# Tuning a minibinder against an RNA phosphodiesterase

The target is RNA 2',3'-cyclic phosphodiesterase from Thermoprotei.

Target sequence: MSRENLRVFVAIDISDPNVLDRLSRIRDLLLESKADLKPVATENMHITLRFIGETPIHLVNNICDDLGNIEFESFKIRIKGVGVFPNIARPRVIWAGVSQGVENLSKLHDIVEKILRKHGIPPQREKFIPHITLARVKSGRNISRLVKIIESIADTDFGEAVVDKIVLKRSILTPSGPIYRDICEAKARE

Starting minibinder: EFEYSFDVEEVREFLEKNFGEMLAKFFEELIKTNDKDEVLDQILDLIDEGPNPEEYIKEILKLFQ

Backbone model:
């Protein structure tokens, strides 16, 4: 009997229309560099709380049950700043940062970690750094122009968003990049 | 321009350990039909899902020297 695994992660979708508009405008400004970029579609903009990875379907269902029982109050975050991974000399991922509300995001991350540990998933070794990916760099073409634009927009304020929902997402690997599908969600209390 | 060489088994083992068998198998298929630059770019697209991809990006770039 074959068993299927899903590749999954926990995320917060960015849904505030004014924040999305500002993120999209800055993402599109990056394209004016003529660098070889893969932009993130506006409807896919999110903060990853916790990458989980390959997970058997029965465990995904158990995780979803526990996620549905999380009790958290909604909170605001301020999305501000533009940065890169791994660094400006070798930019590969261009992202918008979170300047306020990081502590509350970290508390949600920790709650998710506890749920995953209960199901035998080891703690993640990397530091949690909340960010929203705007675009990925595919080659070295026009990197100098790209870096100049990034530096000019580094202090952009994208505004405030309310975090009132977390979502377990499936990542489907394709040659043209990942496709995301929502599996389940947890909503904040009022 | 990015031009790379890499040890297939070393990259495969890194991907399997840190991201799982599905990504490692995907990498194995990519190297059969793609230029080395395209393989790296597609892999980088798929490891950015982590909460701190900076460390993973640094590690994978060391393997693609």
């Amino acid at each position: 009997m074959s068993r299927e695994n899903l590749r999954v992660f926990v995320a917060i979708d960015i849904s505030d229309p004014n924040v999305l508009d500002r993120l999209s405008r800055i993402r599109d400004l990056l394209l004016e560099s003529k660098a070889d970029l893969k932009p993130v579609a506006t409807e896919n903009m999110h903060i990853t709380l916790r990458f989980i990875g390959e997970t058997p379907i029965h465990l995904v269902n158990n995780i979803c049950d526990d996620l549905g029982n999380i009790e958290f109050e909604s909170f605001k975050i301020r999305i501000k700043g533009v940065g890169v991974f791994p660094n400006i000399a070798r930019p590969r991922v261009i992202w918008a940062g979170v300047s306020q509300g990081v502590e509350n995001l970290s508390k949600l991350h920790d709650i998710v970690e506890k749920i995953l540990r209960k199901h035998g998933i080891p703690p993640q070794r990397e530091k949690f750094i909340p960010h929203i990916t705007l675009a990925r760099v595919k080659s070295g073409r026009n990197i100098s122009r790209l870096v100049k634009i990034i530096e000019s927009i580094a202090d952009t304020d994208f505004g405030e968003a309310v975090v009132d929902k977390i979502v377990l997402k499936r990542s489907i690997l394709t040659p043209s990049g990942p496709i995301y599908r929502d599996i389940c969600e947890a909503k904040a209390r009022e | 321009e990015f031009e790379y060489s890499f040890d297939v088994e070393e990259v495969r083992e890194f991907l399997e350990k840190n991201f799982g068998e599905m990504l490692a198998k995907f990498f194995e298929e990519l190297i059969k039909t793609n230029d080395k630059d395209e393989v790296l770019d597609q892999i980088l697209d798929l490891i950015d899902e982590g909460p701190n991809p900076e460390e993973y990006i640094k590690e994978i770039l060391k393997l693609f020297q």

Every structure and binding verdict here comes from computation rather than experiment.

## Candidate 1

The binder's Tyr4 grazes the target's Arg92, and Asp48 forms a salt bridge with target Arg136. Is predicted binding up, down or flat after changing tyrosine 4 to phenylalanine and aspartate 48 to asparagine?

Result: Down, with no reliable binding pose. Neutralizing the acid beside Arg136 is a plausible cause, though the substitutions are not separated.

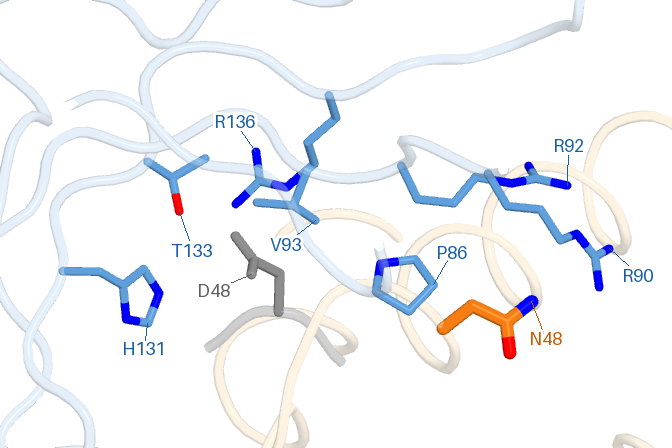
Aspartate 48 to asparagine, overlaid on the earlier pose near target Val93, Thr133 and Arg136, with the old side chain gray, the new one orange and target residues blue. Throughout, dashed lines are the polar contacts of just the one model drawn; the text goes by what most predictions agree on, which may be fewer bonds.

## Candidate 2

Phe26 rests against target Leu173, Thr174 and Pro175, while Glu49 pairs with target Arg7. Do phenylalanine 26 to leucine and glutamate 49 to arginine make a stronger binder?

Result: No, it is predicted to bind about as well. The pose shifts: Leu26 keeps only Leu173, and Arg49 hydrogen-bonds to target Tyr180. New salt bridges from binder Glu38 and Asp41 may offset the losses.

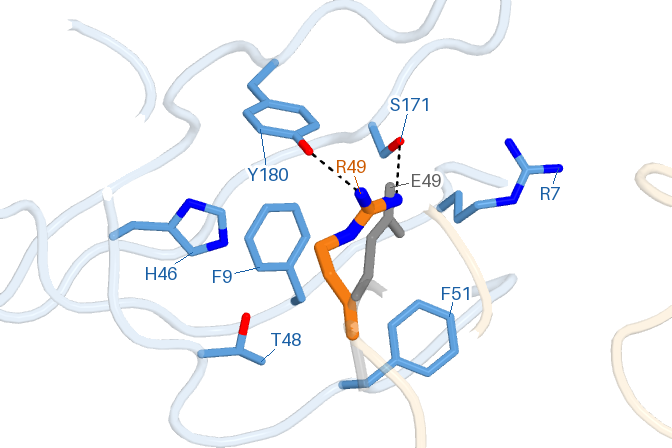
Glutamate 49 to arginine, with target Arg7, Phe9, Phe51 and Tyr180.

## Candidate 3

Leu23, in helix 2, brushes target Arg7, Glu54 and Leu173. Leu40, in helix 3, just reaches target Arg92. Are leucine 23 to alanine and leucine 40 to tyrosine bad news for binding?

Result: No, the prediction is good news, and this becomes the incumbent, the best design so far. Ala23's backbone hydrogen-bonds to target Glu54, perhaps because a smaller side chain allows a closer approach. Tyr40 hydrogen-bonds to Arg92, which a leucine side chain cannot do. Either could explain the gain.

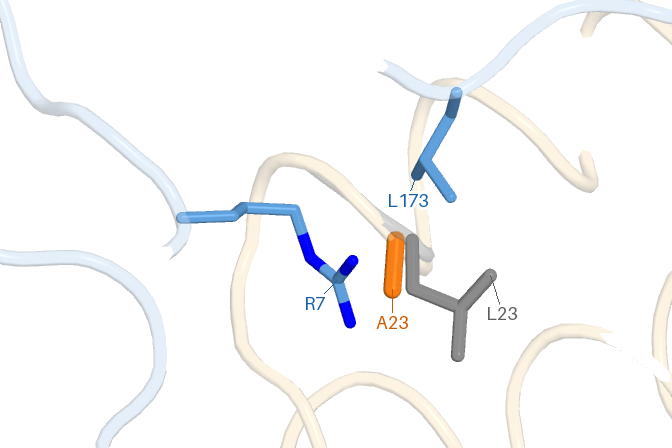
Leucine 23 to alanine, with target Arg7 and Leu173.

## Candidate 4

Met22 lies against target Asn5 and Glu54, and the loop residue Pro51 against target Thr48, Phe51 and Gln124. Would swapping methionine 22 to glutamine and proline 51 to alanine be an upgrade?

Result: No, a large predicted downgrade, without a dependable pose. Glutamine may pack less well than methionine, but this pair cannot assign blame.

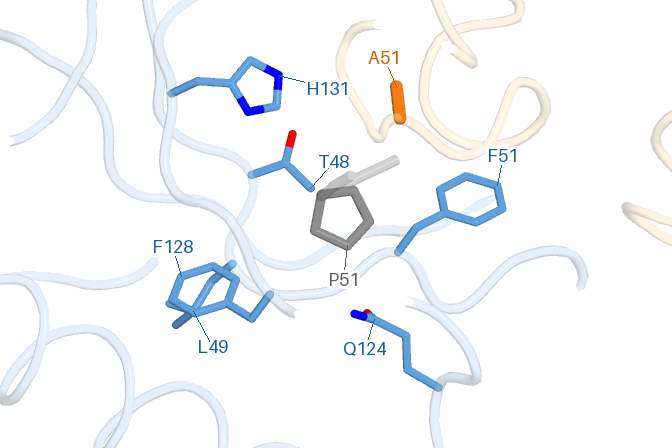
Proline 51 to alanine, overlaid on the earlier pose near target Thr48, Phe51 and Gln124.

## Candidate 5

Asp48 now bonds to both Thr133 and Arg136 of the target, and Asn52 hydrogen-bonds to the backbone of target Lys127. Do aspartate 48 to asparagine and asparagine 52 to arginine damage binding?

Result: They do; predicted binding suffers badly, and the pose is uncertain. Asn48 has now appeared in another setback, which casts suspicion on it, though bulky Arg52 could also disrupt its loop.

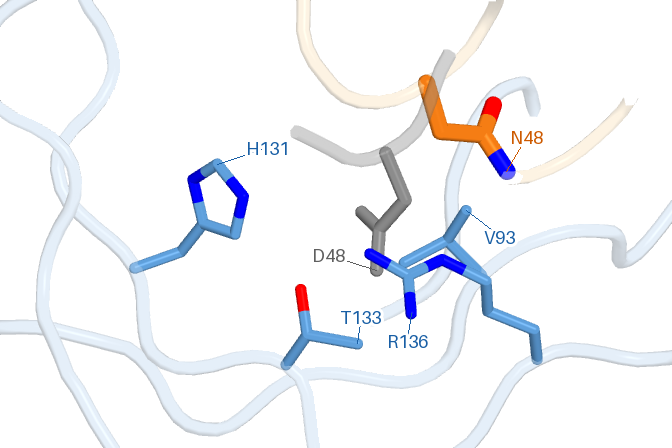
Aspartate 48 to asparagine, with target Val93, His131, Thr133 and Arg136.

## Candidate 6

Tyr4 has no persistent target contact, while Phe19 leans on target Phe51. With tyrosine 4 to phenylalanine and phenylalanine 19 to lysine, is the binder a weaker or stronger partner?

Result: Neither, by prediction, so the incumbent stays. Phe4 remains unengaged, and Lys19 only skims target Arg7, Phe51 and Glu54. The ring at 19 seems dispensable, and tolerance of Phe4 points further toward Asn48 as candidate 1's problem.

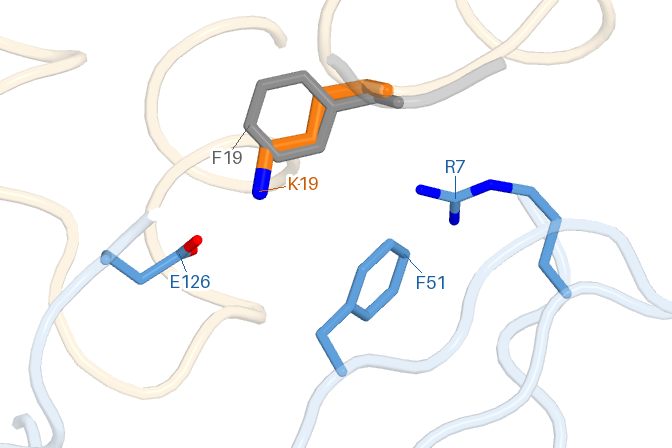
Phenylalanine 19 to lysine, with target Arg7, Phe51 and Glu126.

## Candidate 7

Phe26 covers target Leu173 through Pro175, and Pro53, opening helix 4, meets target Phe85 and His131. Up, down or flat after phenylalanine 26 to proline and proline 53 to leucine?

Result: Sharply down in the prediction, with no settled pose. Proline lacks the backbone NH needed for helical hydrogen bonding, so it may distort helix 2. Leu53 could also fit poorly.

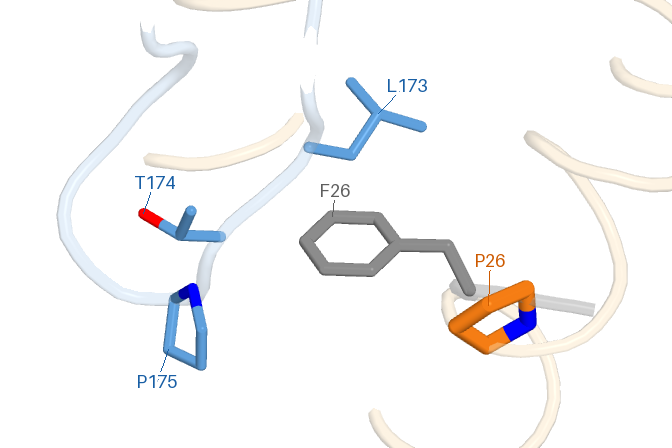
Phenylalanine 26 to proline, overlaid on the earlier pose near target Leu173, Thr174 and Pro175.

## Candidate 8

Ala23 bonds through its backbone to target Glu54, and Pro51 sits against target Thr48, Phe51 and Gln124. Do alanine 23 to leucine and proline 51 to serine give a stronger binder?

Result: No, it is predicted to be much weaker, with no trustworthy pose. Restoring leucine may undo helix 2's close approach, but the starting design docked with it, so polar Ser51 is also suspect.

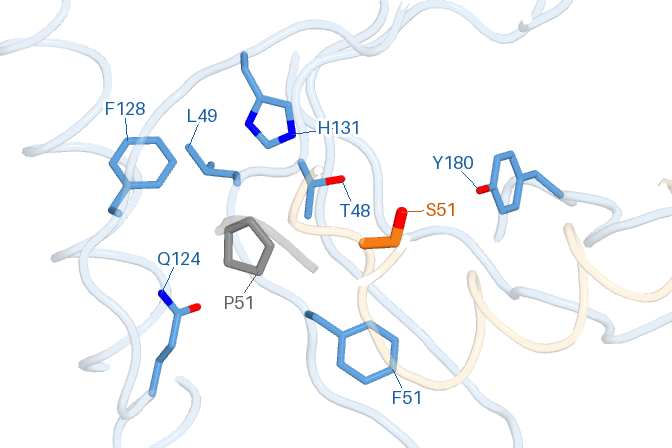
Proline 51 to serine, overlaid on the earlier pose near target Thr48, Phe51 and Gln124.

## Candidate 9

Gly20, in a loop, lightly touches target Glu54, while Pro51 nestles by target Thr48 and Phe51. Are glycine 20 to asparagine and proline 51 to tyrosine bad news?

Result: Yes, very bad news for predicted binding, and no clear pose emerges. Tyrosine may be too large for proline's space, or the turn at 20 may need glycine's flexibility.

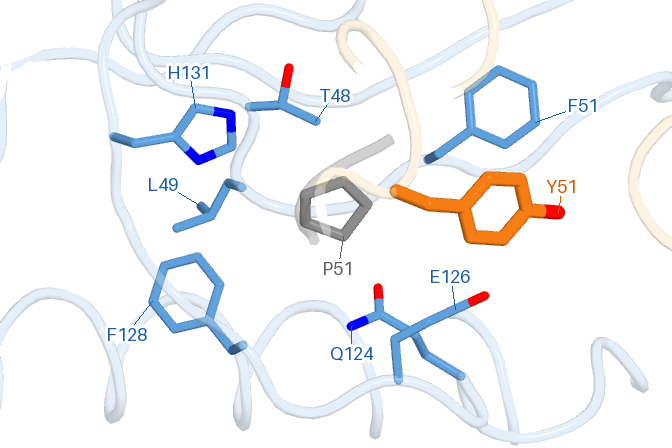
Proline 51 to tyrosine, overlaid on the earlier pose near target Thr48, Phe51 and Phe128.

## Candidate 10

Pro51 contacts target Thr48, Phe51 and Gln124, and Ile57 presses on target Pro86, Arg92 and Val93. Would proline 51 to methionine and isoleucine 57 to glutamine be an upgrade?

Result: No, a steep predicted downgrade, lacking a credible pose. Methionine may crowd the loop, while glutamine brings a polar amide to a largely nonpolar patch.

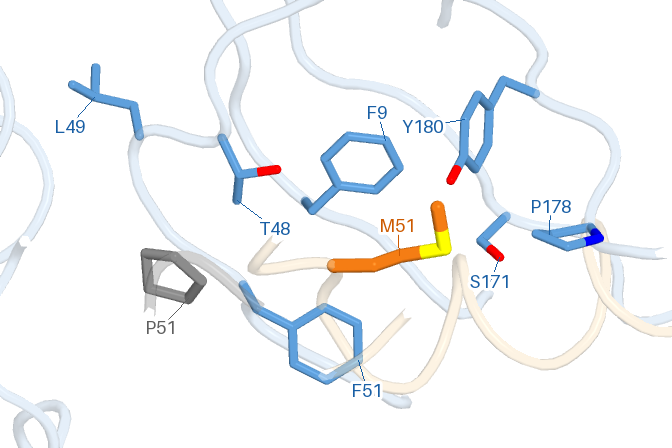
Proline 51 to methionine, overlaid on the earlier pose near target Thr48, Phe51 and Tyr180.

## Candidate 11

Phe2 lies along target Arg92 and Val137 through Gly140, and Pro51 still abuts target Thr48 and Phe51. Do phenylalanine 2 to tyrosine and proline 51 to alanine damage binding?

Result: They do; modelled binding suffers heavily, and the placement is unreliable. Tyrosine's added hydroxyl may not fit, but its effect cannot be separated from alanine's.

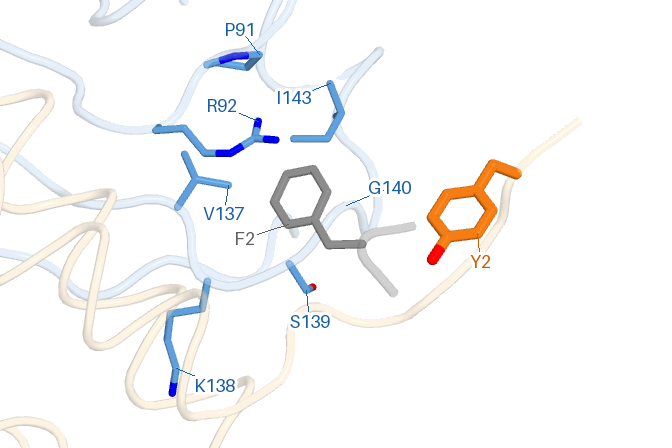
Phenylalanine 2 to tyrosine, overlaid on the earlier pose near target Arg92, Lys138 and Gly140.

## Candidate 12

Asp45 forms salt bridges with target Lys38 and Arg136, while Gly50 hardly reaches target Thr48, Phe51 and His131. Do aspartate 45 to glutamate and glycine 50 to glutamine make a weaker or stronger partner?

Result: Stronger, the model suggests, and this is the new incumbent. Glu45 keeps Arg136 but releases Lys38, and Gln50 settles against target Phe51. Binder Glu38 and Asp41 gain salt bridges to target Lys138 and Arg136, respectively. Added packing and better charge pairing may both contribute.

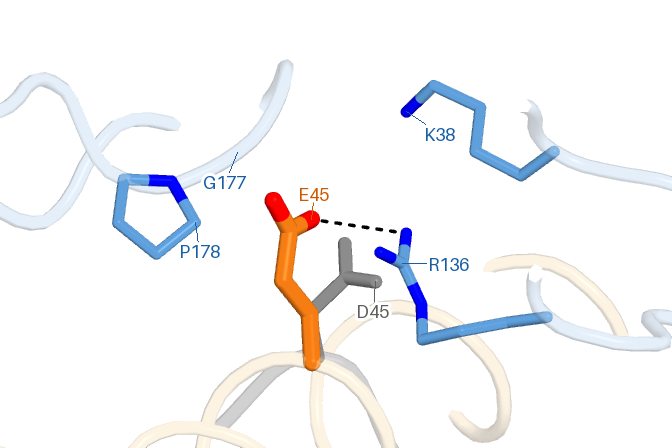
Aspartate 45 to glutamate, with target Lys38, Arg136 and Pro178.

## Candidate 13

Gly20 grazes target Glu54, and Leu61, in helix 4, rests on target Pro86, Arg90 and Arg92. Up, down or flat after glycine 20 to proline and leucine 61 to serine?

Result: Far down, as predicted, with no convincing pose. Serine is probably too small and polar to replace leucine's packing, and proline may strain the turn.

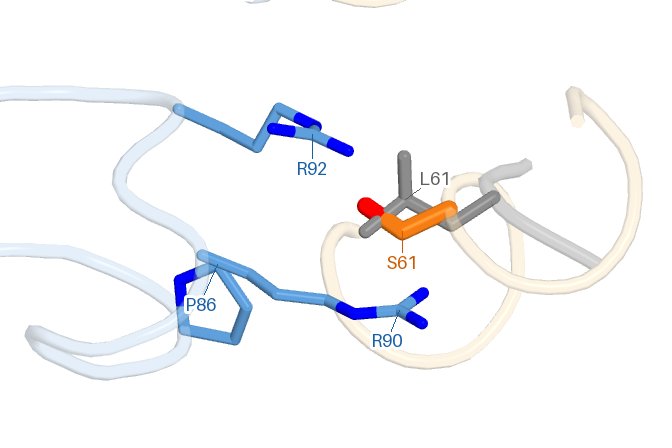
Leucine 61 to serine, with target Pro86, Arg90 and Arg92.

## Candidate 14

Phe19 touches target Phe51, and Asp48 hydrogen-bonds to target Thr133. Do phenylalanine 19 to tyrosine and aspartate 48 to glutamate make a stronger binder?

Result: No, the predicted binding is weaker. Tyr19 retains Phe51, while Glu48 trades the Thr133 hydrogen bond for a salt bridge with target Arg136. The contacts give no clear explanation, though aspartate's shorter reach may suit this spot.

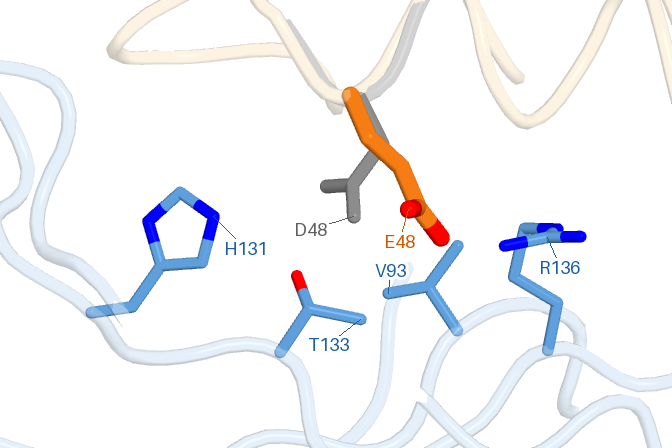
Aspartate 48 to glutamate, with target Val93, Thr133 and Arg136.

## Candidate 15

Ala23's backbone holds target Glu54, while Glu55 only brushes target Arg125. Are alanine 23 to glycine and glutamate 55 to alanine bad news?

Result: Yes, predicted binding falls a long way. Ala55 touches target Glu126, but Gly23 disengages, and binder Glu21 and Met22 also lose their backbone bonds to target Glu54. Glycine, a poor helix former, may loosen the start of helix 2.

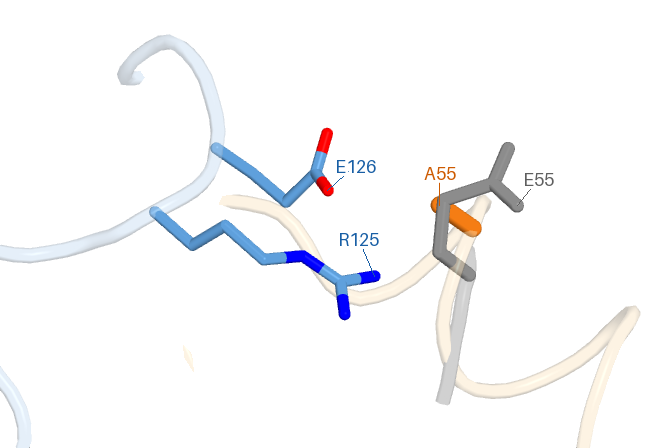
Glutamate 55 to alanine, with target Arg125 and Glu126.

## Candidate 16

Phe2 contacts target Arg92 and Lys138 through Gly140, and Phe19 meets target Phe51. Would phenylalanine 2 to methionine and phenylalanine 19 to arginine be an upgrade?

Result: No, a major predicted downgrade. Met2 makes no lasting contact, and Arg19 keeps Phe51 but brings positive charge near target Arg7. Repulsion may contribute, although lysine was tolerated at 19, so the lost ring at 2 is a likely factor.

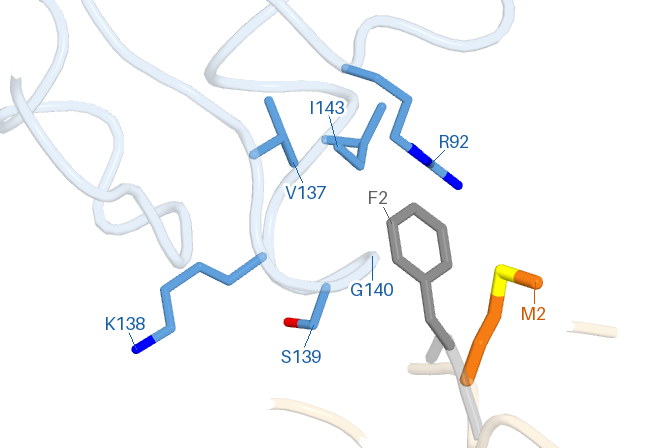
Phenylalanine 2 to methionine, with target Arg92, Lys138, Ser139 and Gly140.

## Candidate 17

Phe2 lines the target's Lys138 loop, and Leu44 sits against target Arg92, Val93 and Arg136. Do phenylalanine 2 to methionine and leucine 44 to lysine damage binding?

Result: They do; expected binding suffers severely, and the pose is unresolved. Lysine between arginines is probably repelled, though Met2 already appeared in a poor candidate.

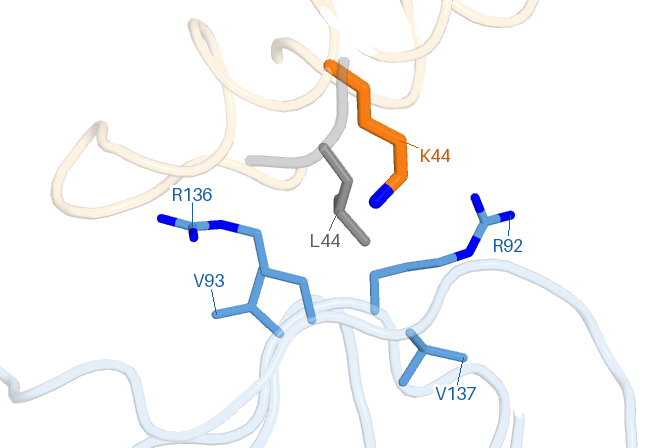
Leucine 44 to lysine, with target Arg92, Val93 and Arg136.

## Candidate 18

Gln42 hydrogen-bonds to the backbone of target Pro175, and Pro51 contacts target Thr48, Gln124 and Phe128. Do glutamine 42 to lysine and proline 51 to alanine make a weaker or stronger partner?

Result: Stronger, by prediction, and it becomes the incumbent. Lys42 merely skims target Pro175 through Gly177, and Ala51 keeps only Thr48, so their own contacts do not explain the gain. Elsewhere, binder Tyr4 bonds to target Lys138's backbone and binder Glu38 pairs with target Lys38. Ala51's earlier setbacks may reflect its accompanying substitutions or the absence of Gln50 next door.

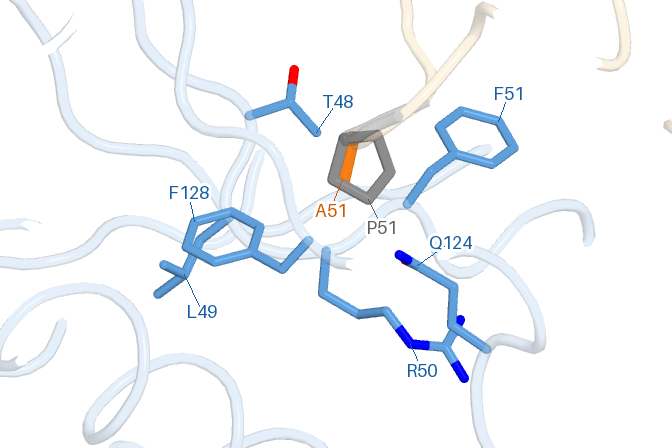
Proline 51 to alanine, with target Thr48, Phe51, Gln124 and Phe128.

## The best design

Candidate 18 is best overall, carrying Ala23, Tyr40, Lys42, Glu45, Gln50 and Ala51. It is predicted to bind far better than the start, with a confidently modelled interface.

Final sequence: EFEYSFDVEEVREFLEKNFGEMAAKFFEELIKTNDKDEVYDKILELIDEQANPEEYIKEILKLFQ

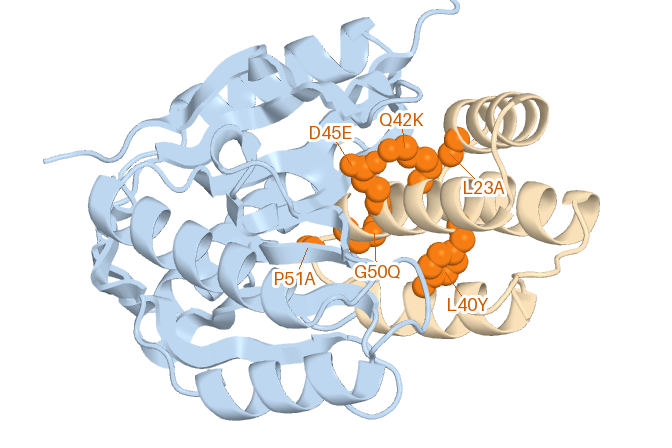
The final complex, with the target pale blue, the binder pale orange and side chains that differ from the start as orange spheres.

## What this target wants

The predictions favor an acidic helix 3 facing the target's basic residues. Binder Glu38 pairs with target Lys38 and Lys138, Asp41 and Glu45 with Arg136, and Glu49 with Arg7, though Glu49 appears replaceable with a shift in pose. Aspartate is favored at 48, where it bonds to target Thr133, and tyrosine at 40 offers a hydrogen bond to target Arg92.

They also favor nonpolar packing: binder Leu44, Ile57 and Leu61 on the target surface formed by Pro86, Arg92 and Val93, Phe2 by target Gly140, and Phe26 on target Leu173. Alanine at 23 seems to help the backbone of helix 2 hold target Glu54. Position 51 appears to need a compact, nonpolar residue, proline or, in a suitable context, alanine.

The predictions argue against polar or positive replacements at 44, 57 and 61, bulk at 51, proline inside helix 2, and replacing Phe2, Gly20 or Asp48. Because every substitution came paired with another, these preferences remain inferences.